Student: The target is the quinol monooxygenase YgiN from Saccharothrix: MSILVRVEVTVPEAQLDEFRELAEKLTTAIEDEPGTIRYRWFTGKDPSMFVLIEEFVDEDAALDHNRNCGALLEKIATVSTVTRNDVYGTLSDDIKRELESKQGKFTFAPLFD

The starting binder is an antibody Fv, numbered sequentially along each chain: VH: EVQLQESGPSLVKPSQTLSLTCSVTGDSVTKFTWSWIRKFPGNKLEYMGYIDLLGEGKYHPSLKSRISITRDTSKNQYYLQLNSVTTEDTATYYCARFFNDYWGQGTSVTVSS VL: DIVLTQSPATLSVTPGDSVSLSCRASQSISRRLHWYQQKSHESPRLLIKYAKKLESGIPSRFSGSGSGTDFTLSINSVETEDFGMYFCQQAYTPLDTFGGGTKLEIK

Backbone model:
């Protein structure tokens, strides 16, 4: 039922400050976003690598997020590189095809009902 | 609760500029994308444009040469400016949150000599 | 541009009838279509998102179906408060566009 997303990005050192500012703006923007359950940024040992964990009530909520935050998502993409994007949950065939047509995006269906 | 209220003139002369204000309460104008939509006599709806999370306006191609949508974050308001109006711009004008789940009451604008 | 064609333009019915309103897109929009109701002197009200998802507070007699180019809004047993205008809207490509509307009126 819910959709889980893991986005892995790398950020050049010269753009870390702008990336962090935009990531904070995204996190603030989703606070009242209908159907967005979780939106968390993580870092590890590699200071240039970041992970975003997202959770939406369904695929429609994920589409709503992309439309509402479109400008911010476009801008953060100018200062980062997505190295992997995994999407977990039950997706309609048209959304699944749309995602899998893009490089670095993978979909995973529930193993159990 | 989120509330939107349009304000501005009810009568504008041809060739003048129509200026409308949407006052937002219960939400921040910086946290969402916000829209202007109008309904013509005869019940046809037109999506005029929106202001995105970065404060940039995006407009219907047929209006692009004469429309401007802006915001004032300190007043929690956003604005429609439509230049060079004609009688064909007579309509009820609505402001709406981008998901179209909250609408203003609408303001009727007549363009007439 | 994506053109949405709604039919019929006017639908006259008696309370208790069940009806279907059609919206056809000029190209595939997947299921990225929304339905609105607008009664006289009121703002539009969102009924259904993404072709089929009923919005909170909307009576269950309303339902939506379709994908691609052909979409239907169904009202099971029309009530007197249901009379008014109904619009479809595509949310596939910016900027969004509306259909021309269907007027649901009492026979």
């Amino acid at each position: 039922m819910s959709i889980l997303v893991r986005v892995e990005v790398t950020v050049p050192e010269a753009q870390l400050d702008e990336f962090r500012e935009l990531a904070e703006k995204l996190t603030t923007a989703i606070e009242d976003e209908p159907g967005t359950i979780r939106y968390r940024w993580f870092t590890g040992k590699d200071p240039s690598m970041f992970v975003l964990i997202e959770e939406f009530v369904d695929e429609d909520a994920a589409l709503d997020h992309n439309r509402n935050c479109g400008a911010l998502l476009e801008k953060i993409a100018t200062v980062s590189t997505v190295t992997r994007n995994d999407v977990y949950g039950t997706l309609s065939d048209d959304i699944k095809r749309e995602l899998e047509s893009k490089q670095g995006k993978f979909t995973f269906a529930p193993l159990f009902d | 609760e989120v509330q939107l209220q349009e304000s501005g003139p009810s009568l504008v002369k041809p060739s003048q500029t129509l200026s409308l204000t949407c006052s937002v309460t219960g939400d921040s104008v910086t946290k969402f994308t916000w829209s202007w939509i109008r309904k013509f006599p005869g019940n046809k709806l037109e999506y005029m444009g929106y202001i995105d999370l970065l404060g940039e306006g995006k407009y219907h191609p047929s209006l692009k040469s004469r429309i401007s949508i802006t915001r004032d974050t300190s007043k929690n308001q956003y604005y429609l400016q439509l230049n060079s109006v004609t009688t064909e711009d007579t309509a009820t004008y609505y402001c709406a949150r981008f998901f179209n789940d909250y609408w203003g009451q609408g303001t009727s604008v007549t363009v007439s000599s | 541009d994506i053109v949405l064609t709604q039919s019929p333009a006017t639908l006259s019915v008696t309370p208790g009838d069940s009806v279907s309103l059609s919206c056809r897109a000029s190209q595939s929009i997947s299921r990225r279509l929304h339905w609105y109701q607008q009664k006289s002197h009121e703002s539009p009200r969102l009924l259904i998102k993404y072709a089929k998802k009923l919005e909170s507070g909307i009576p269950s007699r309303f339902s939506g179906s379709g994908s691609g180019t052909d979409f239907t809004l169904s009202i099971n047993s029309v009530e007197t408060e249901d009379f008014g205008m109904y619009f479809c809207q595509q949310a596939y490509t910016p900027l969004d566009t509306f259909g021309g509307g269907t007027k649901l009126e009492i026979k």

Where do they meet?

Tutor: On a mostly helical surface. Target Asp58, Glu59, Asp60 and Asp64 form an acidic patch facing the light chain, while target Asp32, Asn68, Ala71 and Leu72 face the heavy chain. Both chains reach target Arg67. All structures and outcomes here are computed predictions, not measurements.

Student: Does the fit improve with glutamine in place of heavy-chain Thr33, lysine in place of light-chain Pro94 and proline in place of light-chain Asp96?

Tutor: Yes, predicted binding improves. Gln33 keeps a backbone hydrogen bond to target Asn68, and Lys94 gains a salt bridge with target Glu74. Pro96 gives up one with target Arg67, which light-chain Thr93 now bonds through its backbone. The credit cannot be divided, and this mutant becomes the reference for further substitutions.

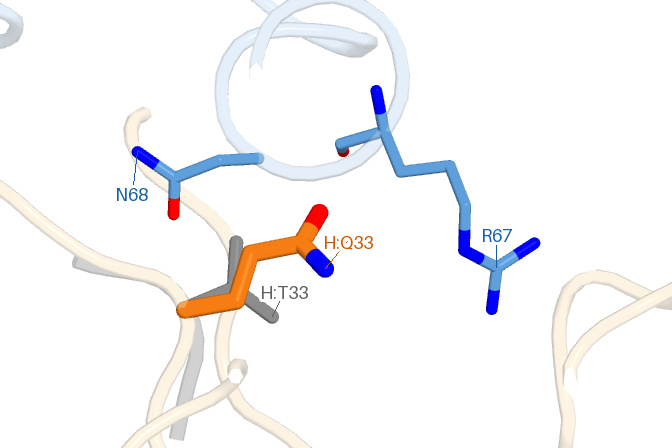
Glutamine (orange) in place of heavy-chain Thr33 (gray), with target Arg67 and Asn68 (blue). In every panel, a dashed line is a polar contact in that particular model; the text goes by what most predictions agree on, which may be fewer bonds.

Student: Is binding better or worse with glycine in place of light-chain Ala91 and isoleucine in place of light-chain Leu95?

Tutor: Neither; it is predicted to be about the same. Gly91 loses a backbone hydrogen bond to target Arg67, and position 95 makes no lasting contact either way. Hydrogen bonds gained elsewhere may offset the losses. The reference stays.

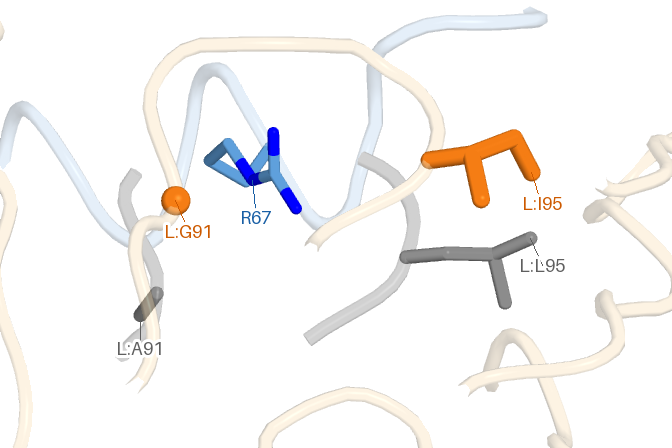
Light-chain Gly91 and Ile95, with target Arg67.

Student: Does aspartate in place of light-chain Thr93 destabilize the association?

Tutor: No, modelled stability is about the same, so threonine stays. The hydrogen bond to target Arg67 comes from the backbone, which either residue supplies.

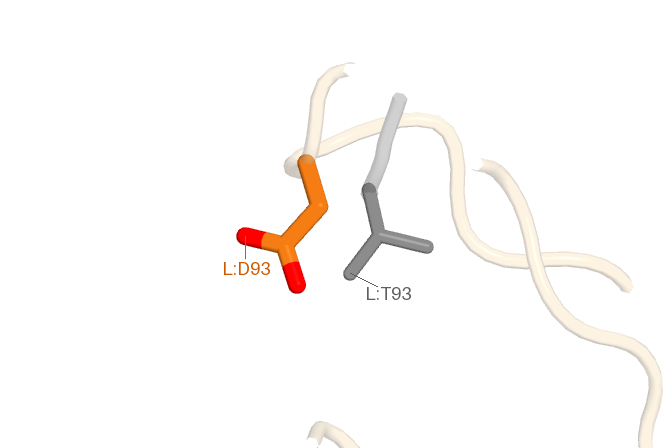
Aspartate in place of light-chain Thr93.

Student: Does the target get a stronger partner with proline in place of heavy-chain Phe99, glutamate in place of light-chain Ser30 and glycine in place of light-chain Ala91?

Tutor: No, a weaker one is predicted. Phe99 lies against target Glu33, Pro34, Asp64 and Asn68, whereas proline meets only Arg67. Glu30 trades a hydrogen bond to target Asp94 for likely repulsion from target Glu98, and Gly91 again loses its backbone bond.

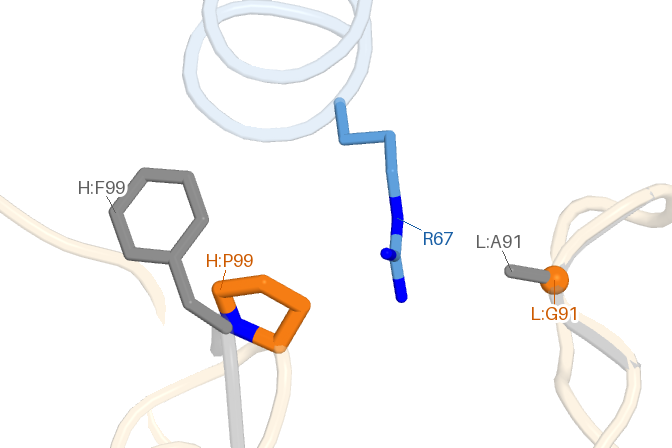
Heavy-chain Pro99 and light-chain Gly91 near target Arg67, with the old binder laid onto the new pose.

Student: Is it a gain or a loss to put glycine in place of heavy-chain Asp52, lysine in place of light-chain Arg31 and glycine in place of light-chain Ala91?

Tutor: Seemingly a large loss, with no reliable pose predicted. In the reference, Asp52 rests against target Ala71, and Arg31 bridges target Glu59 and Asp60. Lysine may span those carboxylates less well, but the cause is unresolved.

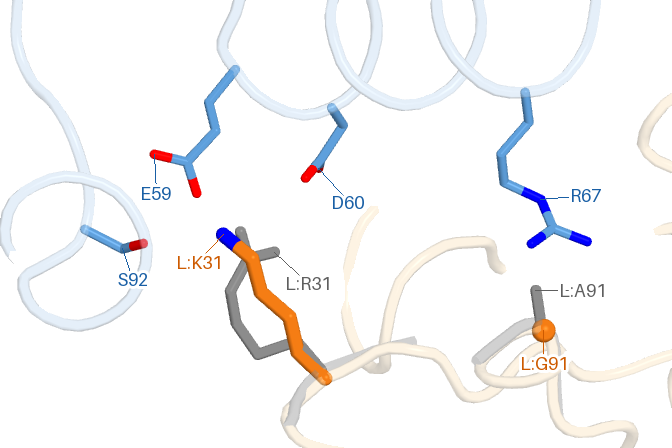
Light-chain Lys31 and Gly91 laid onto the reference pose, near target Glu59, Asp60 and Arg67.

Student: Does binding drop with glycine in place of both heavy-chain Phe99 and light-chain Thr93?

Tutor: Yes, predicted binding drops sharply, and the binder cannot be placed with confidence. Losing the broad packing of the Phe99 ring could contribute, as could floppier loops.

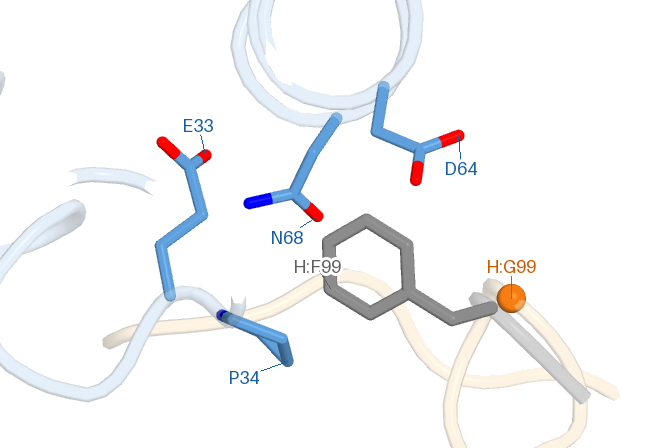
Heavy-chain Gly99 laid onto the reference pose, near target Glu33, Pro34, Asp64 and Asn68.

Student: Does complementarity improve with asparagine in place of heavy-chain Lys58 and isoleucine in place of light-chain Leu95?

Tutor: Yes, computed binding improves, making this the reference. Neither position steadily touches the target, so the effect seems indirect. Light-chain Tyr50 gains a hydrogen bond to the backbone of target Asp64, and light-chain Ser67 gains one to target Asp94. Heavy-chain Asp27 no longer sits near the like-charged target Asp32, though heavy-chain Lys31 loses its bridge to target Glu31.

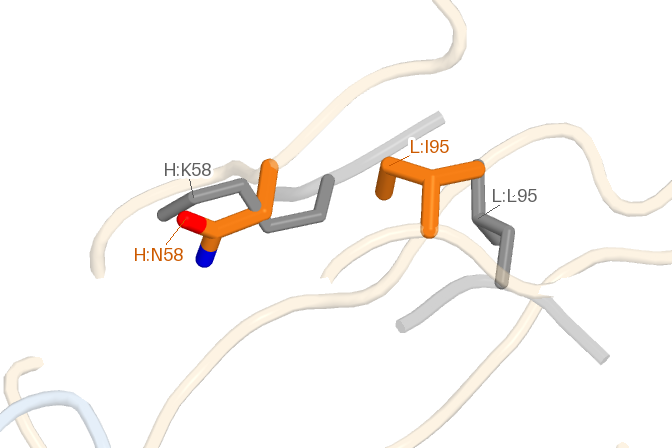
Heavy-chain Asn58 and light-chain Ile95 in place of lysine and leucine.

Student: Is binding better or worse with tyrosine in place of heavy-chain Phe32 and glutamine in place of light-chain Tyr50?

Tutor: Worse, in the prediction. Tyr32 still leans on target Asp32, although heavy-chain Lys31 loses its salt bridge there. Gln50 keeps a hydrogen bond to target Asp64, but loses the bond to its backbone and the packing against target Leu63 and Asp64.

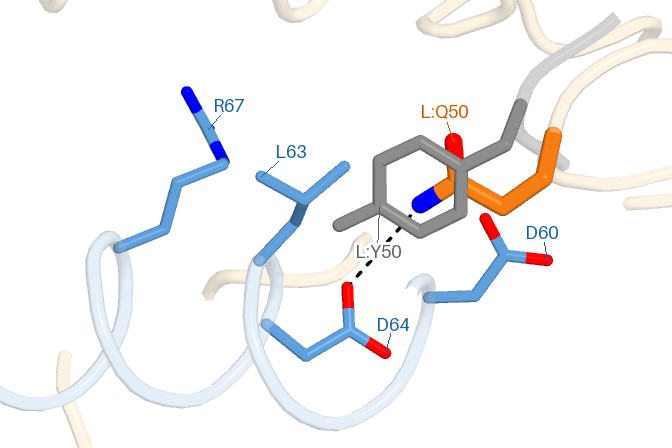
Glutamine in place of light-chain Tyr50, with target Asp60, Leu63 and Asp64.

Student: Is the association less stable with histidine in place of light-chain Arg31 and asparagine in place of light-chain Tyr50?

Tutor: Yes, modelled stability falls. Histidine, shorter and mostly neutral, hydrogen-bonds to target Asp60 but forfeits the salt bridges to target Glu59 and Asp60. Asn50 reaches only that same Asp60.

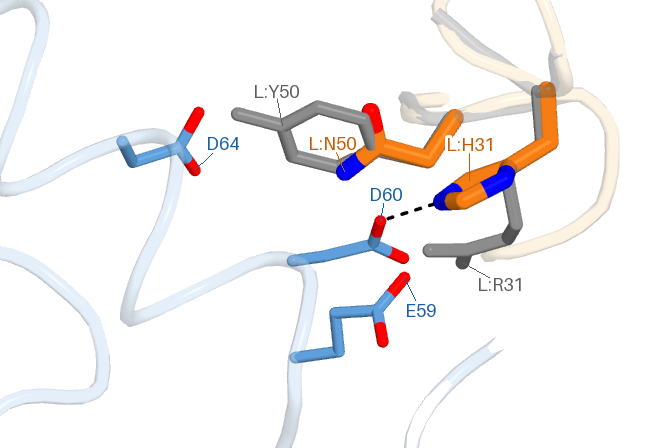
Light-chain Asn50 and His31 near target Glu59, Asp60 and Asp64, with the old binder laid onto the new pose.

Student: Is the binder a stronger partner with threonine in place of heavy-chain Asp52, arginine in place of heavy-chain Leu53 and glutamine in place of light-chain Arg32?

Tutor: No, a far weaker one is expected. The pose shifts, taking positions 52 and 53 from around target Cys69, Ala71 and Leu72 toward target Glu31, Asp32 and Pro34. Arginine may suit leucine's nonpolar patch poorly. Gln32 also exchanges a salt bridge with target Glu98 for a hydrogen bond to the backbone of target Leu63.

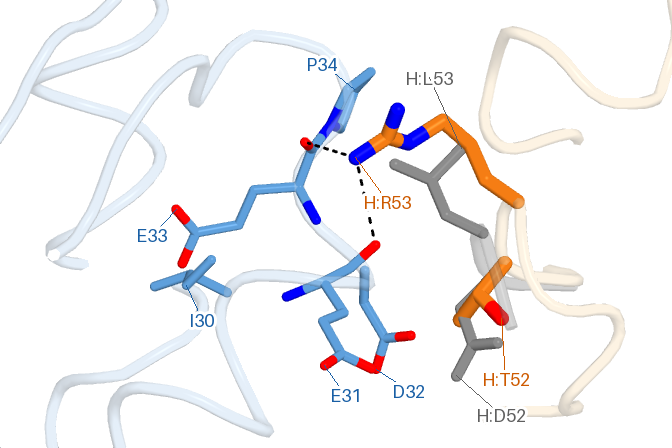
Heavy-chain Arg53 and Thr52 near target Glu31, Asp32 and Pro34, with the old binder laid onto the new pose.

Student: Is methionine in place of heavy-chain Phe32, with tyrosine in place of light-chain Arg32, a gain or a loss?

Tutor: Seemingly a loss, as modelled. Methionine only grazes target Asp32, where the ring packs. Tyrosine settles against target Leu63 but cannot replace the salt bridge to target Glu98. Either change could be responsible.

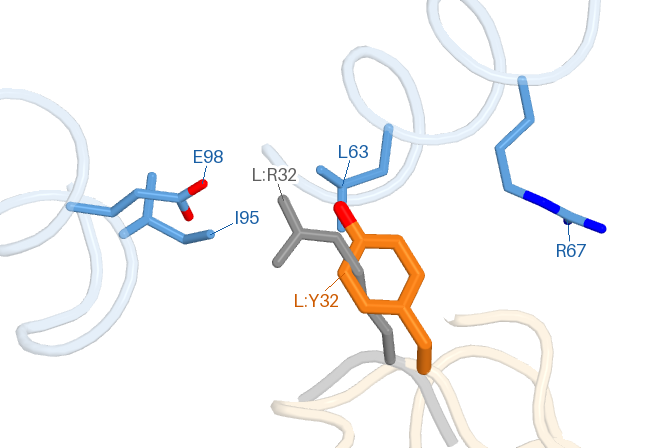
Tyrosine in place of light-chain Arg32, with target Leu63 and Glu98.

Student: Does binding drop with methionine in place of heavy-chain Phe98, phenylalanine in place of light-chain Tyr50 and glycine in place of light-chain Ala91?

Tutor: Yes, computed binding drops steeply. Phe50 preserves the packing but, lacking a hydroxyl, loses the hydrogen bonds to target Asp64. Met98 still meets target Arg67, while Gly91 keeps its backbone bond there but stops packing. The hydroxyl may matter, though this mutant does not isolate it.

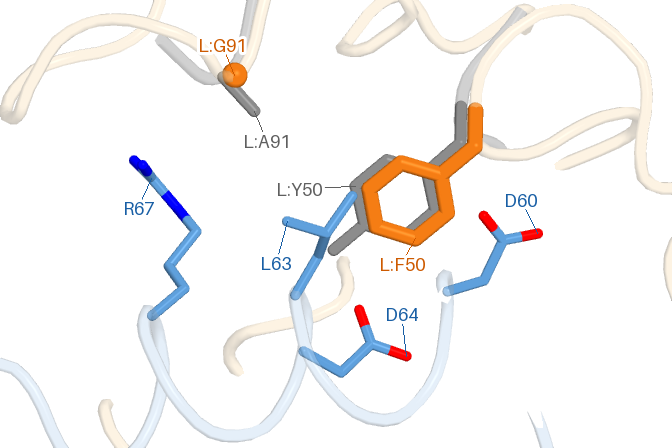
Light-chain Phe50 and Gly91, with target Asp60, Leu63, Asp64 and Arg67.

Student: Does leucine in place of light-chain Tyr50 improve the fit?

Tutor: No, predicted binding worsens greatly. Leucine touches target Asp60 but loses target Leu63 and Asp64, hydrogen bonds included. This lone substitution ties the loss to position 50, where tyrosine probably serves by combining a broad ring with a hydrogen-bond donor.

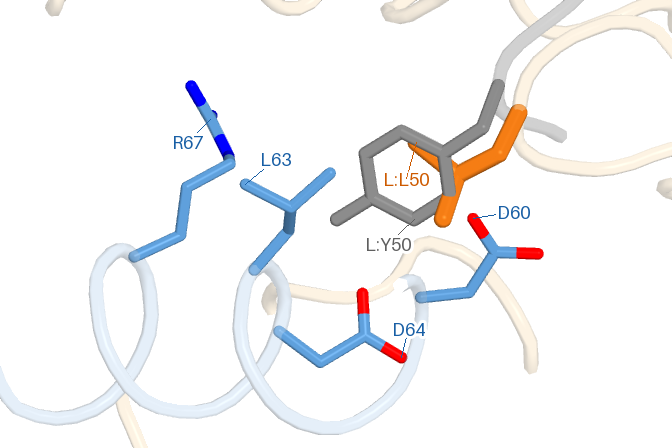
Leucine in place of light-chain Tyr50, with target Asp60, Leu63 and Asp64.

Student: Is binding better or worse with aspartate in place of heavy-chain Gln33, lysine in place of heavy-chain Asn58 and proline in place of light-chain Lys94?

Tutor: Far worse, by prediction, and no dependable pose emerges. In the reference, Gln33 bonds to the backbone of target Arg67, and Lys94 pairs with target Glu74. Proline cannot form that pair, and aspartate adds negative charge near an acidic surface, but these explanations remain inferences.

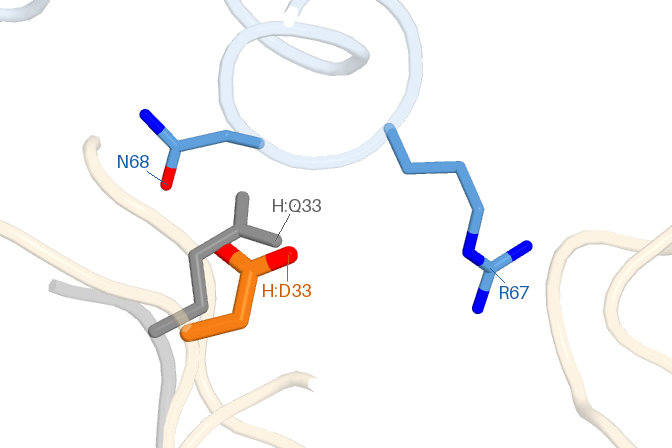
Heavy-chain Asp33 laid onto the reference pose, near target Arg67 and Asn68.

Student: Does isoleucine in place of heavy-chain Val29 give the target a stronger partner?

Tutor: Yes, a stronger one is predicted, and it becomes the reference. Neither residue holds a target contact, so the contacts do not explain the gain. The larger side chain might support its loop from within.

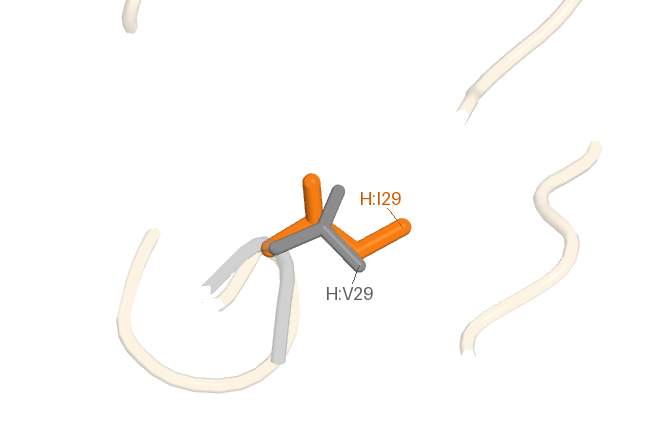
Isoleucine in place of heavy-chain Val29.

Student: Which design is best overall?

Tutor: That mutant, predicted to bind far better than the start, with a confidently modelled interface. It carries heavy-chain Ile29, Gln33 and Asn58, and light-chain Lys94, Ile95 and Pro96: VH: EVQLQESGPSLVKPSQTLSLTCSVTGDSITKFQWSWIRKFPGNKLEYMGYIDLLGEGNYHPSLKSRISITRDTSKNQYYLQLNSVTTEDTATYYCARFFNDYWGQGTSVTVSS VL: DIVLTQSPATLSVTPGDSVSLSCRASQSISRRLHWYQQKSHESPRLLIKYAKKLESGIPSRFSGSGSGTDFTLSINSVETEDFGMYFCQQAYTKIPTFGGGTKLEIK

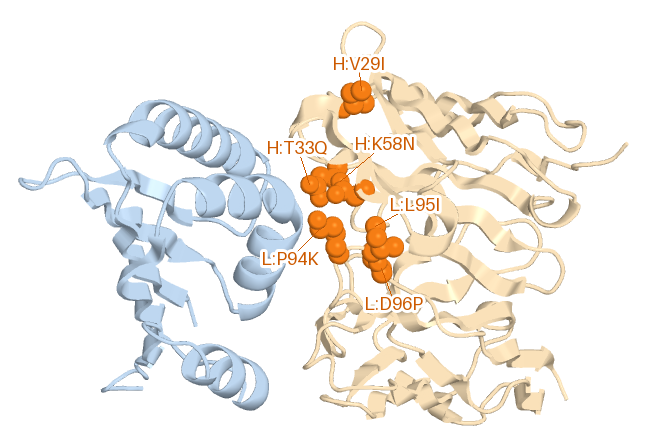
The final complex, with the target pale blue, the binder pale orange and side chains differing from the start as orange spheres.

Student: What does this target want from a binder?

Tutor: The predictions most clearly favor tyrosine at light-chain 50, packing on target Asp60 and Leu63 and hydrogen-bonding to Asp64, and isoleucine at heavy-chain 29, behind the interface.

Less directly, they favor positive side chains facing the target's acids: light-chain Arg31 for Glu59 and Asp60, light-chain Arg32 for Glu98, and light-chain Lys94 for Glu74. On the heavy chain, they favor aromatic Phe32 against target Asp32, Phe98, Phe99 and polar Gln33 around target Arg67, and nonpolar Leu53 against target Leu72.

They disfavor replacing light-chain Tyr50, and combinations that shrink heavy-chain Phe99, put a charge at heavy-chain 53 or remove those salt bridges.